# Tuning a helical minibinder against the archaeal protein EU549_02265

The target is EU549_02265, a UPF0147 family protein from Archaea, and the starting design is a 92-residue helical minibinder. All structures and effects described here are computed predictions, and none has been checked by experiment.

Target sequence: MPTEEGQDDNEGNKEYLDSDDDEEYDDDEYDDDEYDDEIDPEETIQQIIQLLAQVCNNSSVPRNIRRAADDAIRILESEKGTPAHKASNAISILDEISQDPNCPLYARTKIWNTVSLLETIQD

Starting design: SDEERKEYVRFIKEKINEAIELIREYLKEEGLSEEYLELIKAMLKRLKALIEKIKKNSGNKELYRYYKRKAEYLEEQYEELKEEYKKEKKKQ

In silico complex, binder last:
């Protein structure tokens, strides 16, 4: 028996966010078990480092913001601390710089996407 | 505290649903800025991640309070973004 739940992942993926049967249950909106529930934190950190490098290498991003992204990379590449400790320190830097009035919207967007990934890292 | 955590998670889920409706409304209006849309999407990803942190740290009240404060701050920023969008739309 191949599948009883529809053939396409796209259908359940896009529209389920406003399903009303998720209101009461904290876990029912969780599709993390299906996606990346137990991804190794080091793999996630490597992905984050690559995303931050895109900010560092974008000459349209103001220099102080590119520097903050580089500082976050150095923290994440450090051998000191657990993955969650490194993530917390990187979040502090990135969250602060994303509030800089000179931070362009596209850089703020990339930084916030990176922070959202950092926020998934736990010990 | 279990009920307080569940109430707050429900509150944040409501904010996520509001943002989804804002995105849909935005897509119906011509002249939508891709940059605002992407920023709102990034904010939603952060809120979802914070909900997961609150859920997984329900037994640690210091971490729960920490993540709750971060979510509250992010929600304030969402409300400011929503008001900026409404002002831009209303101007024309």
């Amino acid at each position: 028996m191949p599948t009883e739940e529809g053939q396409d992942d796209n259908e359940g993926n896009k529209e389920y966010l406003d399903s009303d049967d998720d209101e009461e249950y904290d876990d029912d909106e969780y599709d993390d078990d299906e996606y990346d529930d137990e991804i190794d934190p080091e793999e996630t950190i490597q992905q984050i480092i690559q995303l931050l490098a895109q900010v560092c290498n974008n000459s349209s991003v103001p220099r102080n913001i590119r520097r903050a992204a580089d500082d976050a990379i150095r923290i994440l590449e450090s051998e000191k601390g657990t993955p969650a400790h490194k993530a917390s320190n990187a979040i502090s830097i990135l969250d602060e710089i994303s509030q800089d009035p000179n931070c362009p919207l596209y850089a703020r967007t990339k930084i916030w996407n990176t922070v959202s990934l950092l926020e998934t890292i736990q010990d | 505290s279990d009920e307080e955590r569940k109430e707050y998670v429900r509150f944040i889920k409501e904010k996520i649903n509001e943002a989804i409706e804002l995105i849909r409304e935005y897509l119906k209006e011509e002249g939508l800025s891709e940059e605002y849309l992407e920023l709102i999407k990034a904010m939603l990803k952060r809120l979802k991640a914070l909900i997961e942190k609150i859920k997984k740290n329900s037994g640690n009240k210091e971490l729960y309070r920490y993540y709750k404060r971060k979510a509250e701050y992010l929600e304030e920023q969402y409300e400011e973004l929503k008001e900026e969008y409404k002002k831009e739309k209303k101007k024309q």

The binder lays its second helix along the target. Binder L39, A42 and M43 gather around target W112, joined by L74 and Q77 from helix 3. Binder R46 lies against the same tryptophan and forms salt bridges with target D95 and E119, while binder K70 also pairs with D95. Toward one end of helix 2, E35 rests on target L105. Toward the other, L50 and K53 meet target E119, and K56 reaches target Q122.

## The flanks of helix 2

The first mutant combines R24N and E52F, and predicted binding is essentially unchanged. Binder position 24 makes no lasting contact with either side chain. The ring of F52 finds target D31 and Q122, which the glutamate did not, and a shift in pose brings binder K13 against target Y30. These added contacts bring no clear gain, so the starting design stays.

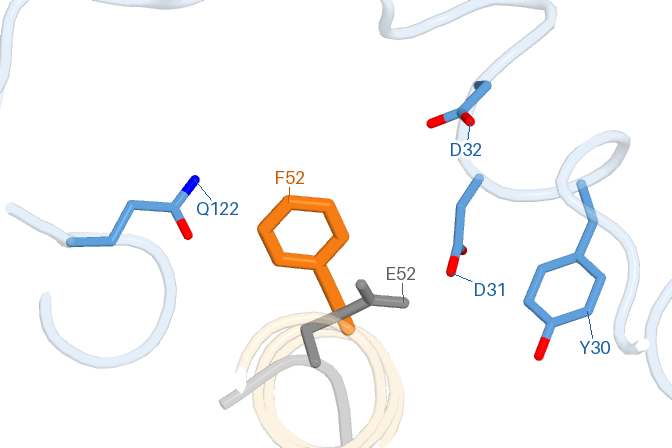
E52F near target Y30, D31, D32 and Q122, with the old side chain in gray, the new one in orange and target residues in blue. Each close-up shows one of several predicted models, with close polar atoms joined by dashes; only those that persist from model to model count as bonds in the text.

Together, K13N, E35D, K45E and E52L are expected to reduce affinity sharply. The mutant has no reliable pose, so only the old contacts offer clues. Binder K13 grazed target D22 and Y25, K45 grazed N113 and S116, E35 lay on L105, and E52 was free. Removing two lysines may be costly against such an acidic target, and the shorter D35 may fall short of L105.

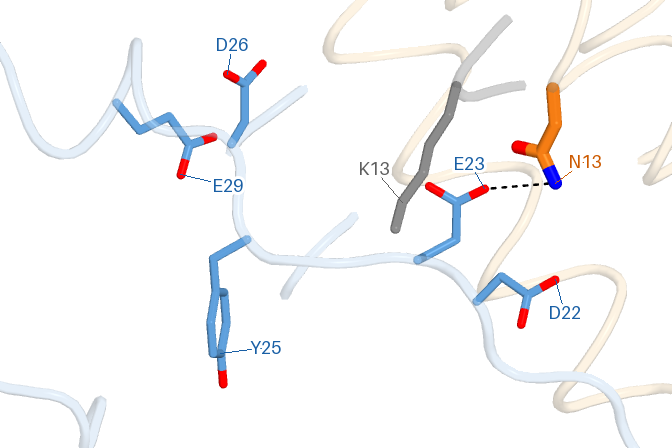
K13N beside target D22, E23, Y25, D26 and E29.

With E38D and L50F, the design is predicted to bind much worse, and its placement becomes uncertain. Binder E38 only brushed target T109, whereas L50 sat against E119. A rigid ring may fit there less well than leucine, though the two swaps cannot be separated.

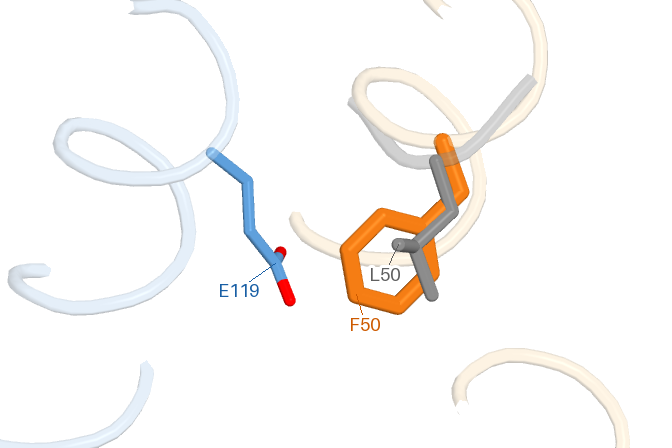
L50F beside target E119, with the mutant laid onto the earlier design's pose.

## Around target W112 and E119

Pairing L39F with L50F reduces predicted binding, again without a dependable pose. Binder L39 nestled among target R108, T109 and W112. Phenylalanine is just as hydrophobic but larger and flatter, so the difficulty could be one of shape, here or at position 50.

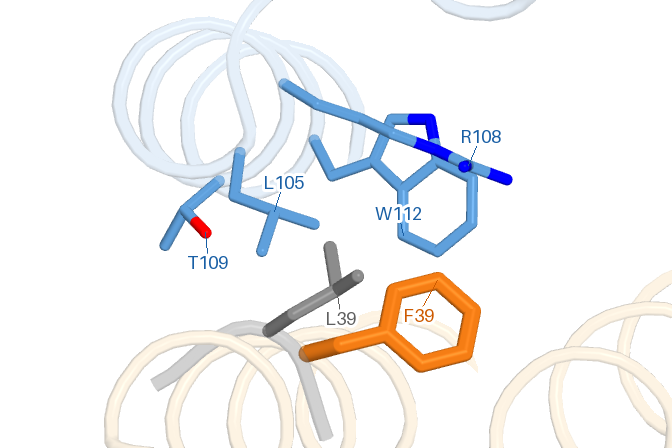
L39F among target L105, R108, T109 and W112, with the mutant overlaid on the earlier pose.

A42Q with K55S is expected to reduce affinity greatly, and no convincing complex emerges. The methyl group of binder A42 lay directly on target W112, where a long polar glutamine may lack room. K55 had no regular partner, but its swap also removes a positive charge.

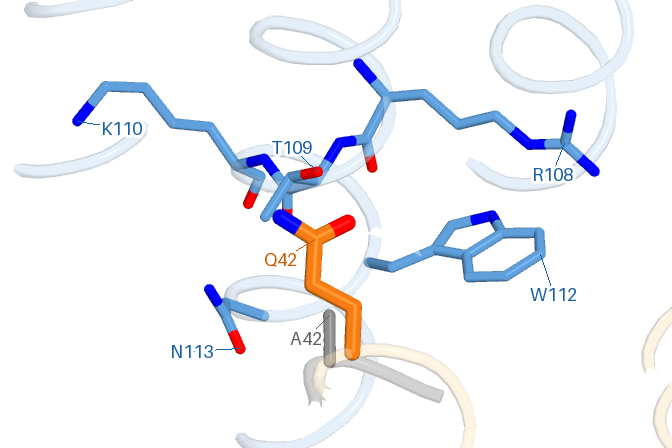
A42Q near target R108, T109, K110, W112 and N113, with the mutant placed on the earlier pose.

The mutant carrying R46M, E52Q, K70R and L81V is predicted to bind worse. Binder M46 still lies against target W112, V115 and S116, but cannot form arginine's salt bridges with D95 and E119. R70 keeps a bridge to D95, Q52 skims target D31 and D33, and position 81 stays out of contact.

As the pose shifts, binder K48 gains target D32, but L50 leaves E119 and K53 loses its hydrogen bond to the I121 backbone. The missing charge at position 46 is a plausible cause: methionine can imitate arginine's greasy stem, but not its tip.

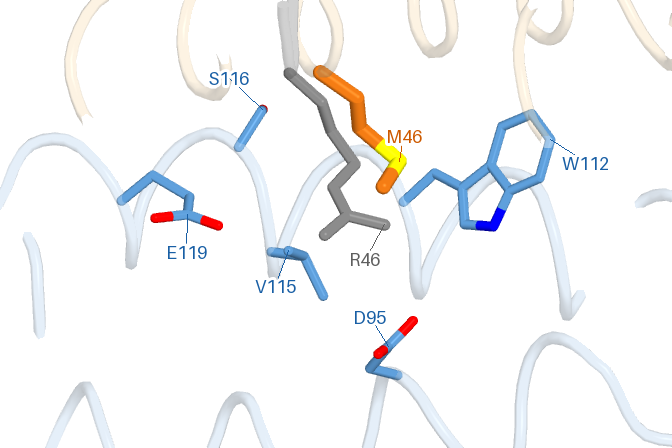
R46M with target D95, W112, V115, S116 and E119.

R10D plus A49R reduces predicted binding and leaves the docking unresolved. Binder R10 had no consistent contact, while A49 lay just within reach of target S116, E119 and T120. Arginine may be too bulky for that gap despite the nearby acid, and the charge reversal at position 10 could also contribute.

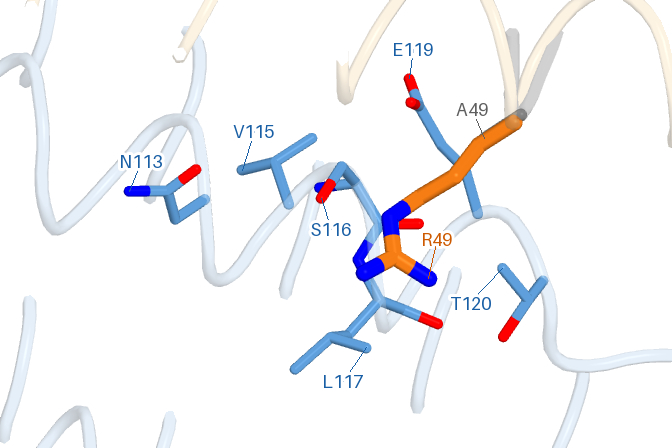
A49R near target N113, V115, S116, L117, E119 and T120, with the mutant laid onto the earlier pose.

The swaps E52R and K53F are expected to reduce affinity, with no trustworthy pose to inspect. Binder E52 was unengaged, but K53 lay along target E119 and donated hydrogen bonds to the backbone of E119 and I121. A phenylalanine side chain has no donor to replace them.

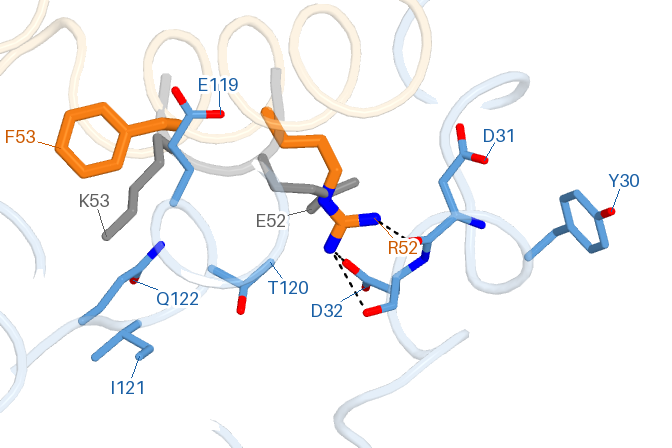
E52R and K53F with target Y30, D31, D32, E119, T120, I121 and Q122.

Combining K13F, L39Y, A42V and L50F gives a mutant predicted to bind worse, whose position on the target is unclear. Binder K13 made only glancing contact, but L39 and A42 lay on target W112, and L50 on E119. Enlarging all three may overfill the surface that helix 2 presents.

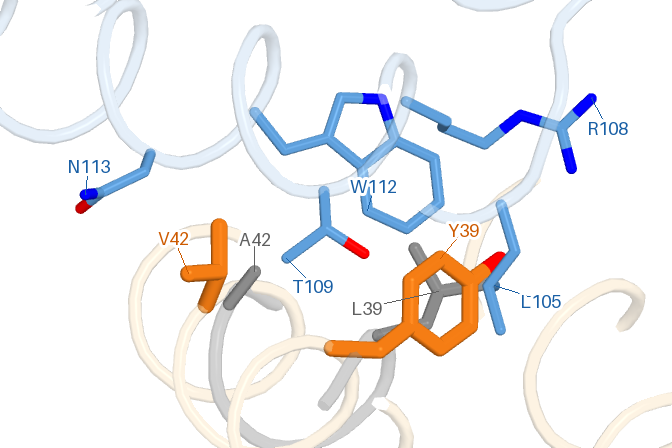
L39Y and A42V beside target L105, R108, T109, W112 and N113.

## The ends of helix 2 and the neighboring helices

Predicted binding is reduced by E35M, E38W, L50P and E52K, and the mutant finds no settled pose. The swaps alter binder contacts with target L105 at position 35, T109 marginally at 38, and E119 at 50; E52 had no partner. Proline is a natural suspect because it interrupts a helix's backbone hydrogen bonds, but it is not tested alone.

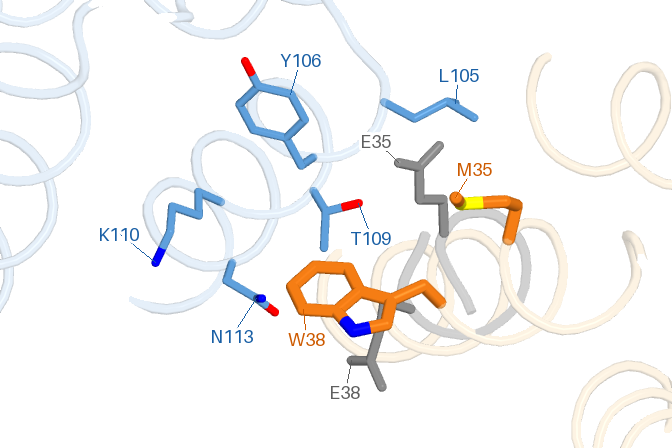
E35M and E38W near target L105, Y106, T109, K110 and N113, with the mutant overlaid on the earlier pose.

K48R with K55D is predicted to bind far worse and yields no credible placement. Neither binder lysine had a stable contact, so contacts do not explain the loss. One possibility is repulsion between the new aspartate and the target's acidic stretch around D26 and D27.

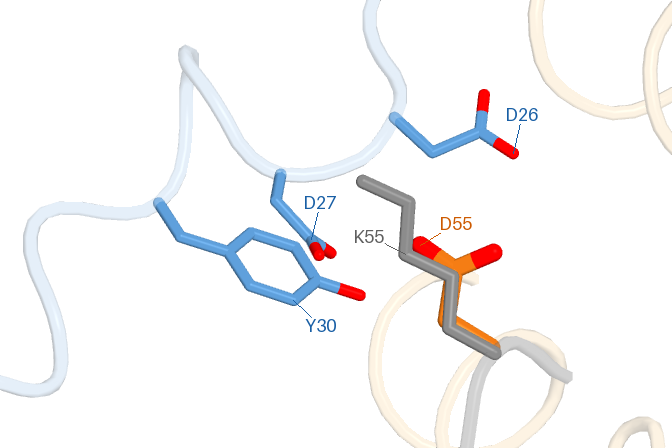
K55D near target D26, D27 and Y30, with the mutant placed on the earlier pose.

K45N with Q77R is expected to enhance affinity greatly, and this mutant becomes the best design so far. Binder K45 brushed target N113 and S116, and N45 brushes only S116. Q77 lay on target W112, while R77 has no steady partner. These local changes do not account for the gain, and neither swap can claim it alone.

The binder does, however, adopt a different pose. Its K15 now forms a salt bridge with target D95, K70 is out of contact, and K56 hydrogen-bonds to target Q122.

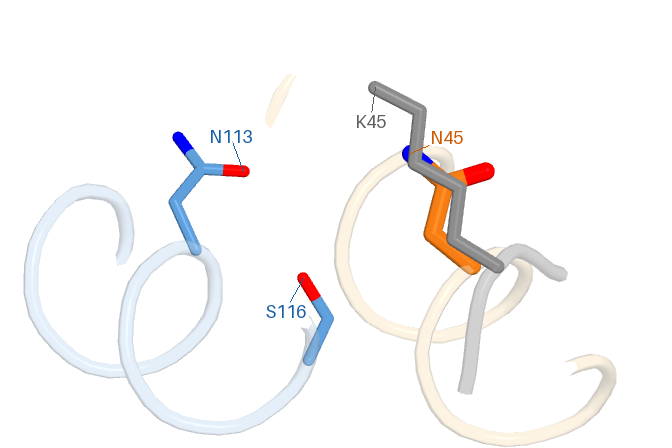
K45N beside target N113 and S116.

On this new background, E38A and K55R reduce predicted binding. Binder position 38 grazes target T109 before and after, while R55 presses on target D32, which the lysine hardly reached. The pose shifts, and the contacts offer no clear reason for the decline.

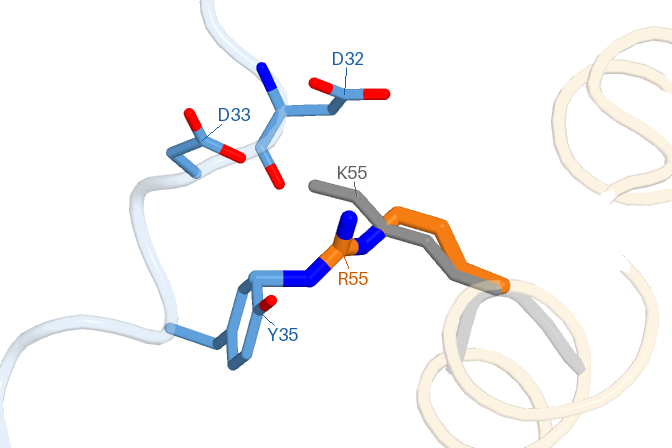
K55R near target D32, D33 and Y35, with the old binder laid onto the new pose.

When K55R is paired with Y64F, predicted binding is about unchanged, and the mutant is not kept. The pose shifts and binder R55 forms a salt bridge with target D32, while position 64 remains away from the target. An exposed ion pair may earn little, since both partners are already well solvated by water.

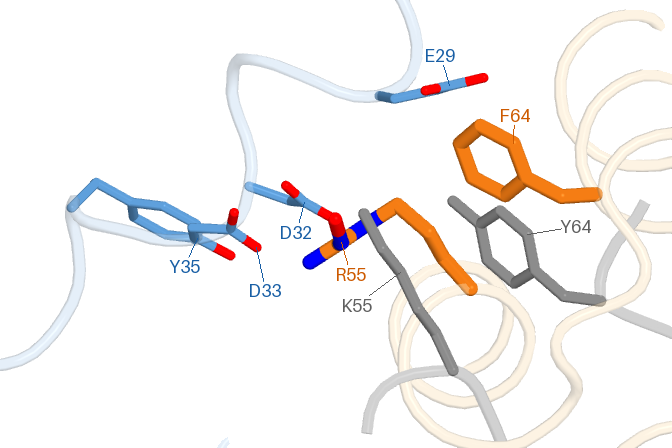
The K55R and Y64F mutant, with target E29, D32, D33 and Y35 drawn.

The set K15V, L50N, K56L and E72R is expected to reduce affinity severely, leaving no reliable pose. Binder V15 cannot keep the salt bridge to target D95, L56 cannot supply the hydrogen bond to Q122, and N50 offers less nonpolar surface to E119. E72 had no partner. Any of these losses could matter.

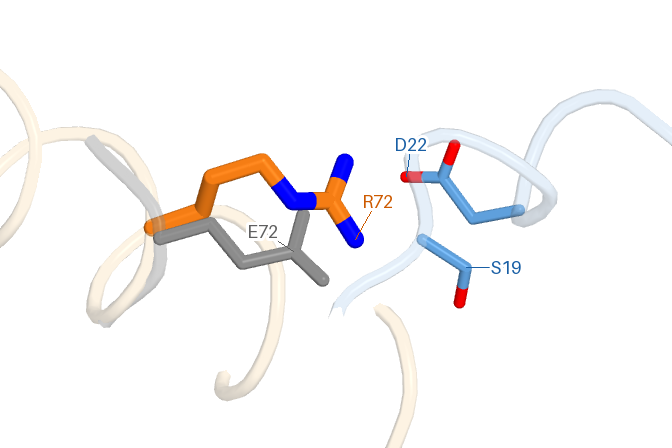
E72R near target S19 and D22, with the mutant laid onto the earlier pose.

With L47A, K56R, K70R and E83A, the design is predicted to bind better and takes over as the best design so far. Binder R56 retains the hydrogen bond to target Q122, though not the lysine's packing. Positions 47, 70 and 83 have no lasting target contact before or after. The pose shifts, and binder K55 now lies on target Y30. The benefit may come from that adjustment or from shedding a negative charge, but no single swap is isolated.

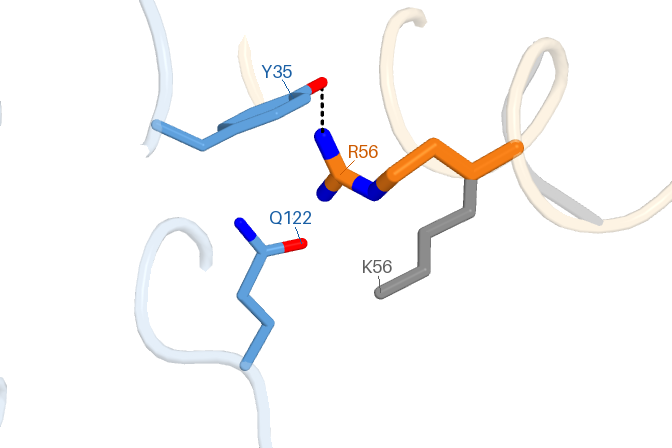
K56R near target Y35 and Q122, with the old binder laid onto the new pose.

Adding K6F, L39T, K55R and R56Y reduces predicted binding substantially. Binder T39 hydrogen-bonds to target T109 and still touches W112, but gives up leucine's packing on R108 and T109. R55 loses target Y30, Y56 only grazes Q122, and position 6 stays clear. In the shifted pose, binder Y26 reaches W112 while R46 leaves it. The new contacts apparently fail to repay these losses.

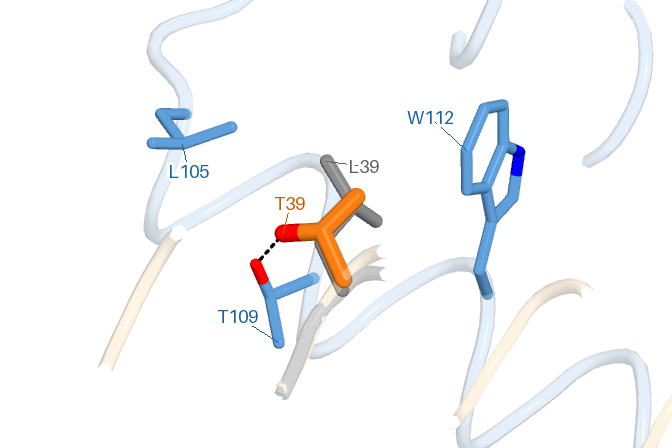
L39T with target L105, T109 and W112, the old binder laid onto the new pose.

## The resulting interface

The best design overall carries K45N, L47A, K56R, K70R, Q77R and E83A. It is predicted to bind far better than the start, with a confidently modelled interface.

Final design: SDEERKEYVRFIKEKINEAIELIREYLKEEGLSEEYLELIKAMLNRAKALIEKIKRNSGNKELYRYYKRRAEYLEERYEELKAEYKKEKKKQ

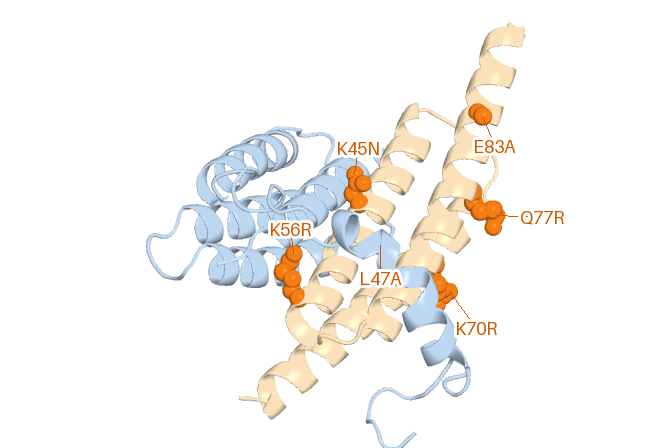
The whole final complex, with the target in pale blue, the binder in pale orange and side chains that differ from the start as orange spheres.

## What this target wants from a binder

The predictions favor a compact nonpolar patch around target W112, formed by binder L22, L39, A42 and M43. Leucine suits position 39 and alanine position 42, while L50 and the small A49 lie against target E119. Binder E35 covers target L105 and Y106 at the edge.

Around that patch, they favor long basic side chains. Binder R46 both packs on W112 and bridges target D95 and E119. K15 pairs with target D95, K53 with E119 and R65 with D22. Binder K55 rests on target Y30, and lysine or arginine at 56 can hydrogen-bond to Q122. Binder E18 remains close to the like-charged D95, a possible liability that no mutant probes.

The predictions argue against bulkier residues at 39, 42 and 49, replacing L50, stripping the charge from 15, 46 or 53, and placing an acid at 45 or 55. Each caution comes from combined swaps, so it is an inference. Both predicted gains come with a change of pose and no new partner for the swapped residues, so a mutant is best judged by how the whole binder sits.